Reading an antibody interface on Sm D2

The starting design is an antibody Fv, a pair of heavy and light variable domains, set against small nuclear ribonucleoprotein Sm D2 from Pentapetalae. All structures and binding effects here come from computation, not from laboratory measurement.

Target sequence: MEEDVPVLINCRNIKKLFGHVRAFDRHCNMVLENVNEMWTETPKTGKGKKKAQPVNKDRVISKMFLRGDSVIIVLRNPK

Starting design: VH: QVQLQQSGDDLVKPGASVKLSCKASGYNFRYAYIDWIKQRPGQGLEWIGRILPFIDMAYYNEIFKGKATLTVDISSSTAYIQLSSLSSEDSAVYFCARNSRTDLFAKYWGQGTSVTVSS VL: DIQMTQSPASLSASVGETVTITCRTSGDIKKYLAWYQQKQGKSPQLLVYNADKLADGVPSRFSGSGSVTQYTLKISSLQPEDFGNYYCQHYYESPRTFGGGTKVEIK

Computed backbone of the complex, before any changes:
Amino acid sequence: MEEDVPVLINCRNIKKLFGHVRAFDRHCNMVLENVNEMWTETPKTGKGKKKAQPVNKDRVISKMFLRGDSVIIVLRNPK
Amino acid sequence: QVQLQQSGDDLVKPGASVKLSCKASGYNFRYAYIDWIKQRPGQGLEWIGRILPFIDMAYYNEIFKGKATLTVDISSSTAYIQLSSLSSEDSAVYFCARNSRTDLFAKYWGQGTSVTVSS
Amino acid sequence: DIQMTQSPASLSASVGETVTITCRTSGDIKKYLAWYQQKQGKSPQLLVYNADKLADGVPSRFSGSGSVTQYTLKISSLQPEDFGNYYCQHYYESPRTFGGGTKVEIK
């Protein structure tokens, strides 16, 4: 049985995508499923003092199309 | 078979810190999130946060920031939670859980570690 | 943060009855919702994932349904071993909050 190993994709908009490739082409356009979209935010403080600590954020996207030109790097462990 | 073996129960003094472990086996530790969940005696479940070992990235419930720190050791396939500045409100059972391979819900649970904070 | 409101907080029912537990969310969680059963002194066990999919080995008398902000766990033909606590949890985004729980007691 083939293992459905997730991939990590660094995108040009500084977000990361952790999910499963359903389809791809020779230009690295992809259809992804069960994607965890990940990014970091720095909340603003109300008193104008020091910035708050960065907060890691994420959200699930069930299915998405990703243009190959949005991809910086794709990471997969070869197993 | 996927197994999560948690460290033994602890009795600690207020103001101290404790570090709990969750040793994973039966899968590639690097690619699945480990979630941590708190349950006070007679109370419901509280999500503390989770960590993705692949990139050593932790996500926290805001109410646990500053209280809990999540880390991993890839070489030993072990996840850790450190609880600082312990008070009676930290007395609870702490669970680790592994997400499903294709979805992000907790499917496999450790047996839980009971932490008791007493003077 | 998405809030989870679970009801009822407790219920009593006889063996053979059908009971329903409801979980309402403060925002659309796109059916990324799981139901867990927890017996006293034990770890939670997965019953349902993705709102309506039954986990392996779980009896078919359990079923989940719902979408958007309202989700339901139904237990048909309640059995003595179904006594315990039930929790919903969303996993659409962080924080992945749990509902407050429902204690099911068998008469």

Binder residues carry H: or L: for the heavy or light chain and are numbered sequentially along each, rather than by an antibody scheme. Residues without a prefix belong to the target.

The heavy chain's first binding loop, CDR-H1, lies against Val5, Pro6 and Asn77. CDR-H2 covers Leu8, Phe18 and Met38 and reaches the strand running from Asn56 to Val60, while CDR-H3 stretches from Asp4 to Val60. The light chain's CDR-L3 follows that same strand, and both H:Arg50 and L:Arg96 form salt bridges with Asp58.

Trial 1 puts serine in place of H:Tyr59 and glycine in place of L:Ser94. The tyrosine, in CDR-H2, rests against Met38, Asn56, Lys57 and Asp58, and the serine, in CDR-L3, hydrogen-bonds to Asp58. Put simply, the pair is predicted to make this binder stick less tightly, so it is dropped. H:Ser59 only grazes Asn56, and L:Gly94 hardly reaches Asp58. Smaller side chains probably leave this strand poorly covered, though either could be responsible.

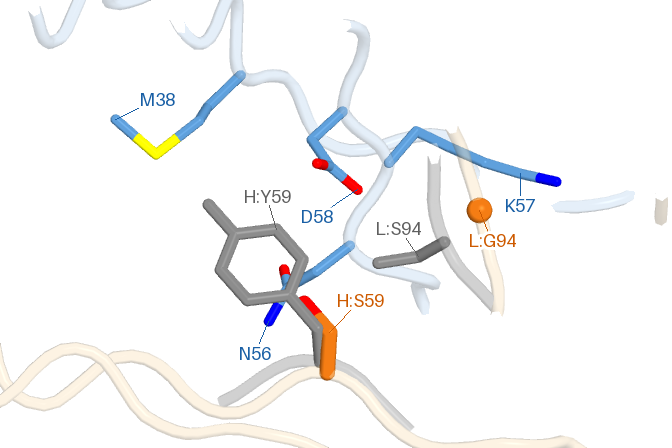
Serine in place of H:Tyr59 and glycine in place of L:Ser94 beside Met38, Asn56, Lys57 and Asp58, with old side chains gray, new ones orange and target residues blue. Throughout, dashed lines are the polar contacts of just the one model drawn; the discussion ignores those that don't recur across predictions.

Trial 2 tries tryptophan in place of L:Tyr91, which brushes Val60, and asparagine in place of L:Ser94, the partner of Asp58. The combination appears to impair modelled binding and is set aside. The larger ring gains no extra contact, position 94 keeps only its backbone bond to Asp58, and H:Leu104 slips off Asn36. Added bulk may disturb the neighbouring loops.

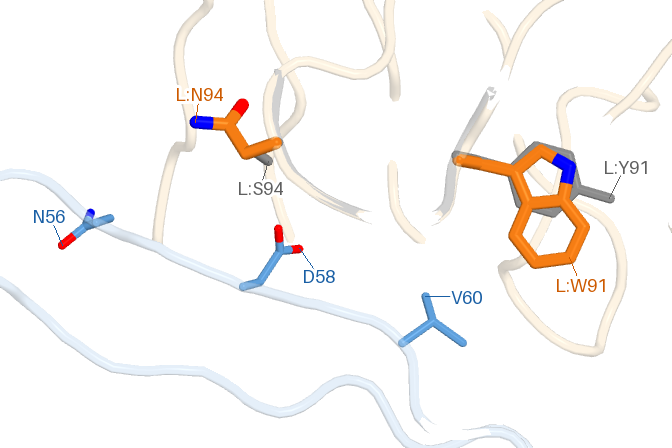
Tryptophan in place of L:Tyr91 and asparagine in place of L:Ser94, with Asn56, Asp58 and Val60.

Trial 3 places phenylalanine at H:Tyr59, removing just the hydroxyl from the ring that covers Met38 and Asn56 through Asp58. Introduced into this binder, it is a predicted improvement, giving the best design so far. The ring keeps its partners, and H:Leu52 and H:Met57 now close on Met38. The hydroxyl had no hydrogen bond to the target, so removing it plausibly lets a more hydrophobic cluster form around the methionine.

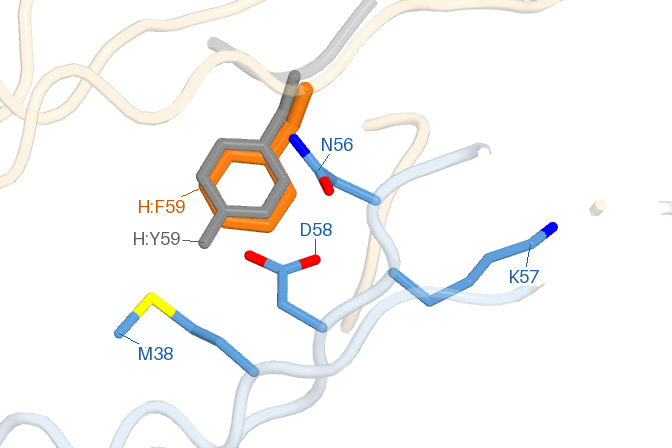
Phenylalanine in place of H:Tyr59, with Met38, Asn56, Lys57 and Asp58.

Trial 4 has aspartate in place of H:Ile55, which touches Leu8, and histidine in place of H:Phe59, the ring over Met38 and the strand. The binder is expected to hold less tightly, and neither is kept. H:Asp55 gains a salt bridge to Lys16, but H:His59 loses Lys57, and H:Leu52 and H:Met57 leave Met38. An exposed salt bridge likely cannot repay the lost nonpolar contact.

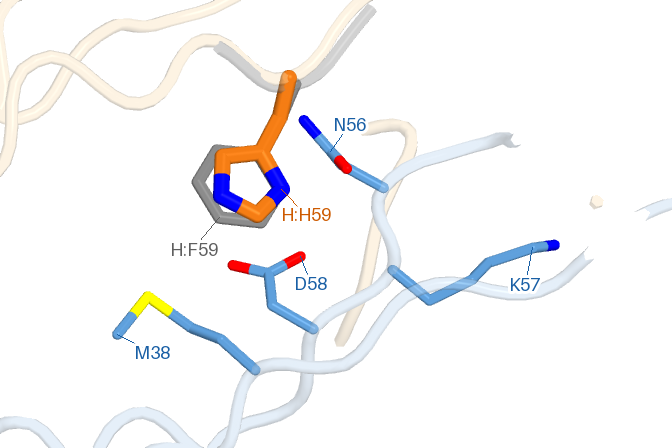
Histidine in place of H:Phe59, with Met38, Asn56, Lys57 and Asp58.

Trial 5 uses phenylalanine in place of H:Tyr31, a CDR-H1 residue hydrogen-bonded to Asn77. This appears to have essentially no effect on predicted binding, and the tyrosine stays. The new ring lies against Val5 and Asn77, suggesting that packing can stand in for the hydrogen bond.

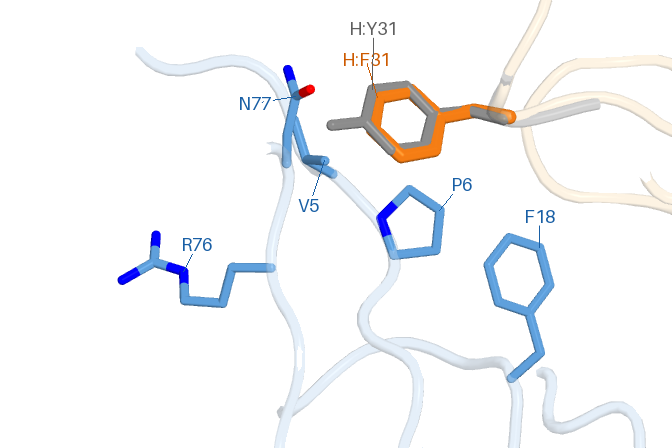
Phenylalanine in place of H:Tyr31, with Val5, Pro6, Phe18, Arg76 and Asn77.

Trial 6 combines glutamine in place of H:Phe59, over Met38 and the strand, with tryptophan in place of L:Tyr92, whose backbone pairs with that of Val60. Together they are a large setback for computed binding and are discarded. The tryptophan keeps the backbone bond and adds contact with Arg59 and Val60. The glutamine bonds to Asp58 but abandons Met38 and Lys57, while H:Leu52 also leaves Met38 and H:Arg101 loses its bond to Asp4. Opening the hydrophobic cluster is a likely cost, though the tryptophan may contribute.

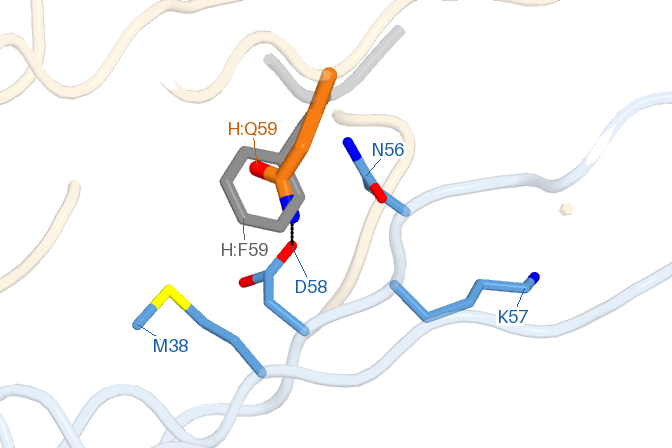
Glutamine in place of H:Phe59, with Met38, Asn56, Lys57 and Asp58.

Trial 7 brings histidine in place of H:Leu104, which sits against Asn36 and Val60 in CDR-H3, and glycine in place of L:Ser94, bonded to Asp58. Put simply, the binder is predicted to stick much as before, and the pair is not adopted. The histidine keeps Val60 and bonds to the backbone of Asn34, while the glycine pairs with Asp58 backbone to backbone. Glycine being tolerable here points toward the lost ring as the trouble in trial 1.

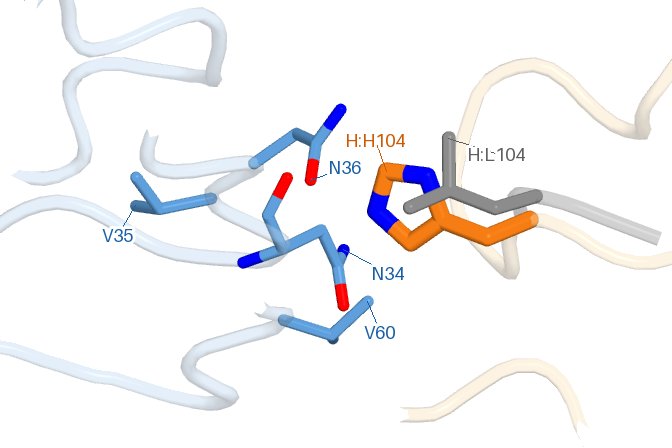
Histidine in place of H:Leu104, with Asn34, Val35, Asn36 and Val60.

Trial 8 tests isoleucine in place of H:Leu52, which touches Phe18 and Met38, and glycine in place of L:Glu93, which lies along Arg59. Modelled binding appears unchanged, so neither goes forward. The isoleucine retains only Phe18 and the glycine scarcely meets the target, but H:Phe54 picks up Pro6 and L:Tyr92 picks up Arg59. Gains and losses may simply balance.

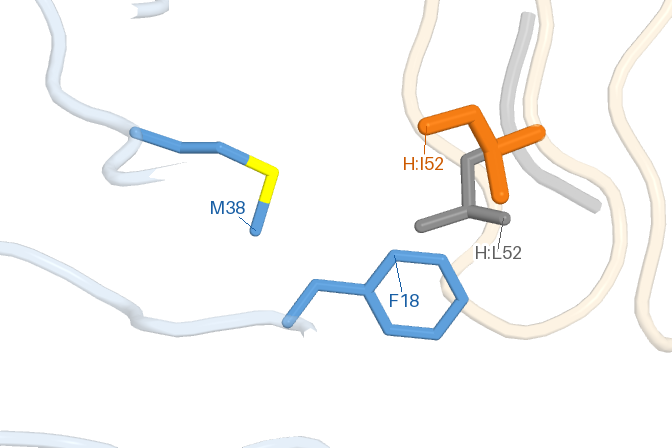
Isoleucine in place of H:Leu52, with Phe18 and Met38.

Trial 9 puts glutamate in place of H:Arg101, which bonds to the backbone of Asp4, and leucine in place of L:Ser94, bonded to Asp58. In this binder the pair is a predicted setback and is dropped. The leucine leans on Lys57 and Asp58 without hydrogen bonds, and the glutamate loses Asp4. A negative charge probably suits this acidic neighbourhood poorly, although its effect is not isolated.

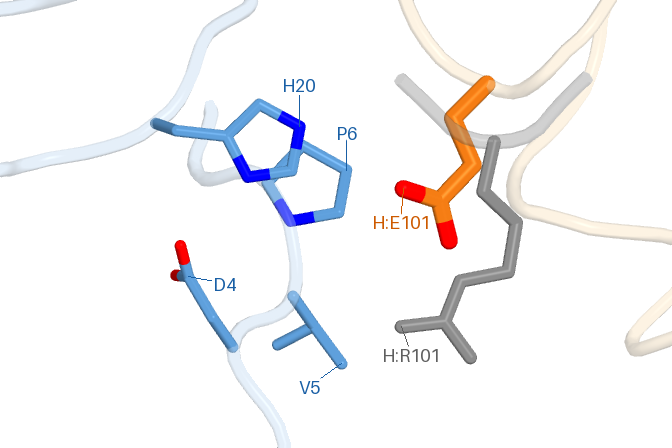
Glutamate in place of H:Arg101, with Asp4, Val5, Pro6 and His20.

Trial 10 introduces serine in place of H:Arg50, by now only skimming Asp58, and arginine in place of H:Thr102, which just reaches His20 and Asn34. The binder is predicted to stick more tightly, and this becomes the best design so far. H:Ser50 makes no lasting target contact, whereas H:Arg102 forms a salt bridge with Asp4, lies against His20 and hydrogen-bonds to Asn34. A long, positive side chain seems well matched to this patch, but removing the underused H:Arg50 could also help.

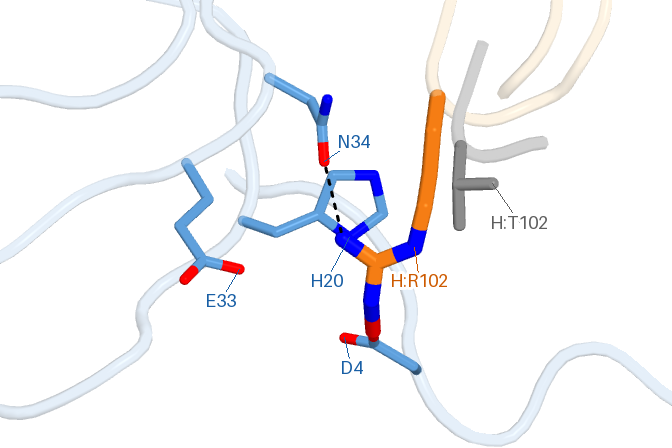
Arginine in place of H:Thr102, with Asp4, His20, Glu33 and Asn34.

Trial 11 has serine in place of H:Asp103, at the fringe of Asn34, and glycine in place of L:Tyr32, a CDR-L1 residue that covers Val60 and bonds to the backbone of Ser62. These appear to leave computed binding about level and are not retained. Neither new residue holds the target, and H:Arg102 loses its bond to Asn34. The contacts do not explain why this costs so little.

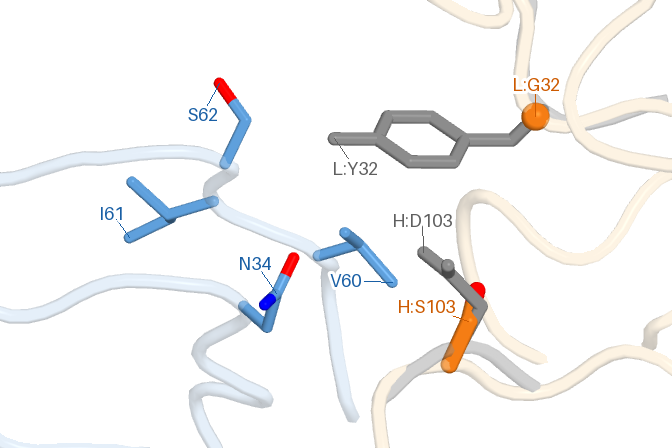
Serine in place of H:Asp103 and glycine in place of L:Tyr32, with Asn34, Val60, Ile61 and Ser62.

Trial 12 tries isoleucine in place of H:Phe59, over Met38 and the strand, and valine in place of L:Tyr92, which meets Arg59 and bonds to the Val60 backbone. The pair is a setback for predicted binding and is left behind. The valine keeps only the backbone bond, and the isoleucine misses Met38 and Lys57. Hydrophobicity alone may be insufficient at position 59, where a flat ring spans more surface, though two rings are lost here at once.

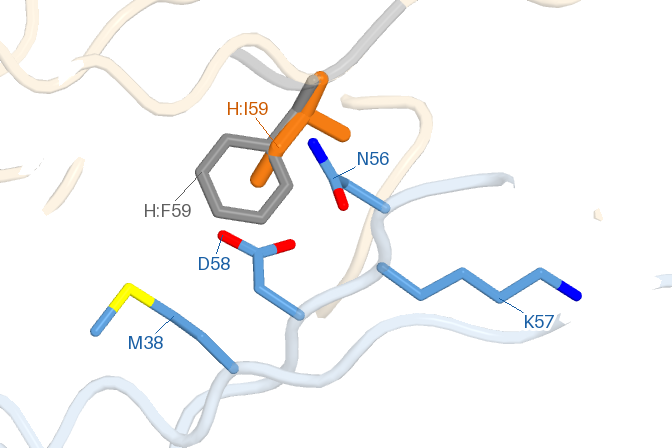
Isoleucine in place of H:Phe59, with Met38, Asn56, Lys57 and Asp58.

Trial 13 sets tryptophan in place of H:Leu52, against Phe18 and Met38, and histidine in place of H:Leu104, now only loosely near Asn36, Asp58 and Val60. Put simply, the modelled binder sticks less tightly, so both leucines stay. The histidine settles against Asn36 and Val60, but the tryptophan keeps only Phe18, and H:Met57 leaves Met38. Since the histidine seemed tolerable in trial 7, crowding by the tryptophan is the likelier cause.

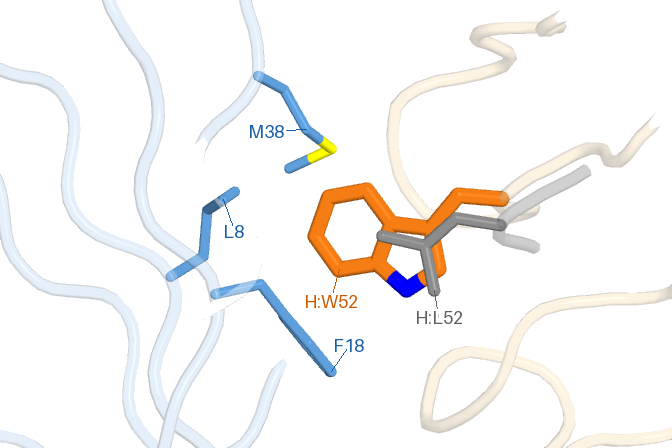
Tryptophan in place of H:Leu52, with Leu8, Phe18 and Met38.

Trial 14 uses valine in place of L:Ser94, which bonds to Asp58 through both side chain and backbone. This appears to make no difference to predicted binding and is not taken up. The valine retains a backbone bond to Asp58, and elsewhere H:Arg102 gains a salt bridge to Glu33. The serine hydroxyl seems dispensable.

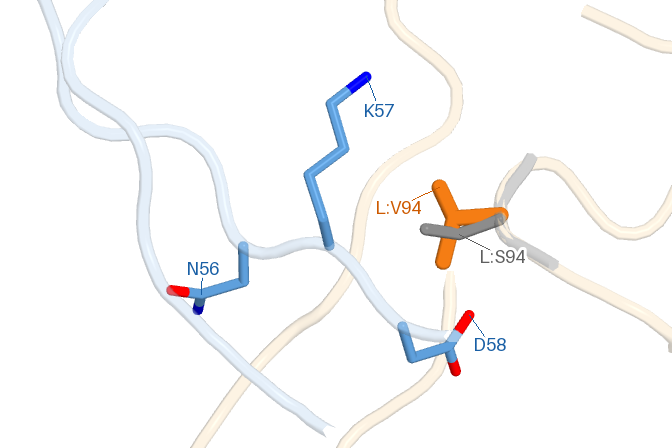
Valine in place of L:Ser94, with Asn56, Lys57 and Asp58.

Trial 15 puts histidine in place of the same L:Ser94, bonded to Asp58. Introduced into this binder, it is computed to be neutral, and serine remains. The histidine touches Lys57 and preserves backbone bonding to Asp58, again suggesting that the main chain does much of the work here.

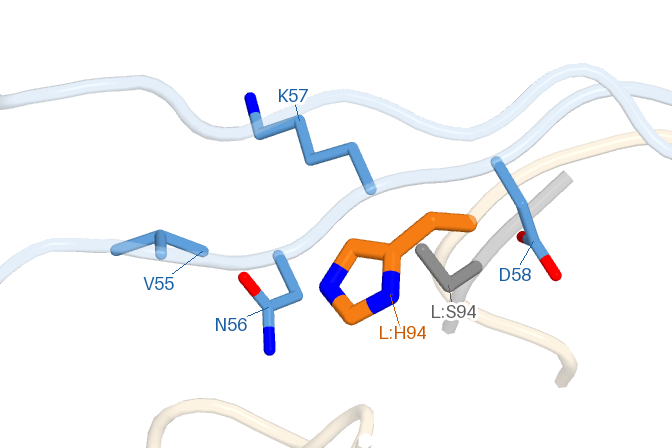
Histidine in place of L:Ser94, with Val55, Asn56, Lys57 and Asp58.

Trial 16 pairs arginine in place of L:Glu93, which lies along Arg59, with valine in place of L:Ser94, bonded to Asp58. The binder is predicted to stick more tightly, and both are kept. L:Val94 touches Lys57 and keeps a backbone bond to Asp58, while H:Arg102 reaches Glu33 and H:Asp103 bonds to Asn34. Valine alone was neutral, which implicates the arginine or the combination. Yet L:Arg93 only brushes Asp58 and Arg59, so its direct contacts do not explain the gain.

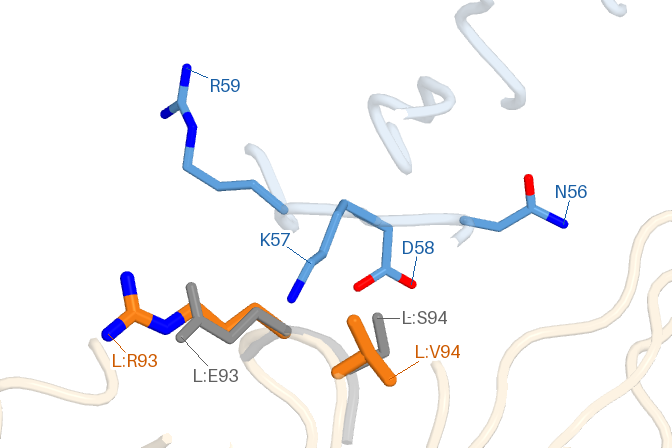
Arginine in place of L:Glu93 and valine in place of L:Ser94, with Asn56, Lys57, Asp58 and Arg59.

This design is the best overall, carrying H:Ser50, H:Phe59, H:Arg102, L:Arg93 and L:Val94. Its predicted binding is far better than that of the start, and its interface is modelled with confidence.

Final design: VH: QVQLQQSGDDLVKPGASVKLSCKASGYNFRYAYIDWIKQRPGQGLEWIGSILPFIDMAFYNEIFKGKATLTVDISSSTAYIQLSSLSSEDSAVYFCARNSRRDLFAKYWGQGTSVTVSS VL: DIQMTQSPASLSASVGETVTITCRTSGDIKKYLAWYQQKQGKSPQLLVYNADKLADGVPSRFSGSGSVTQYTLKISSLQPEDFGNYYCQHYYRVPRTFGGGTKVEIK

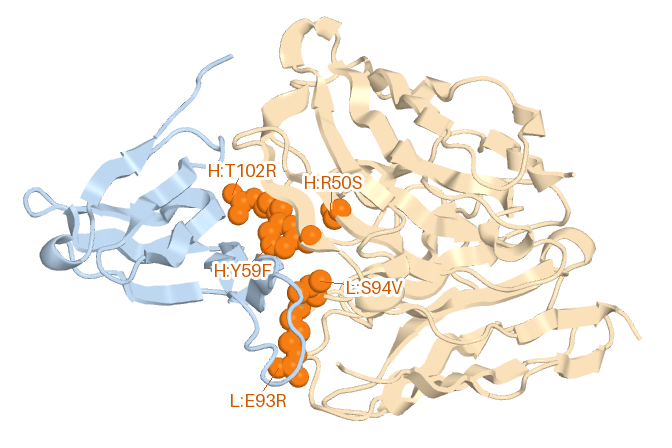
The whole final complex, with the target pale blue, the binder pale orange and side chains that differ from the start as orange spheres.

For this target, the predictions favor a hydrophobic cluster over Phe18 and Met38, with phenylalanine at H:59 and a medium-sized nonpolar side chain at H:52. They favor arginines at H:101 and H:102 facing the acidic patch of Asp4 and Glu33. Along the strand from Asn56 to Val60, the preferred design keeps backbone hydrogen bonds from H:58, L:92 and L:94 and the salt bridge from L:Arg96 to Asp58. Several side chains serve at L:94, with valine favored alongside arginine at L:93.

The predictions argue against small, polar or branched side chains at H:59, extra bulk at H:52 or L:91, and acidic residues at H:55 or H:101. Each of these warnings rests on paired replacements, so they are less certain than the preference for phenylalanine over tyrosine at H:59.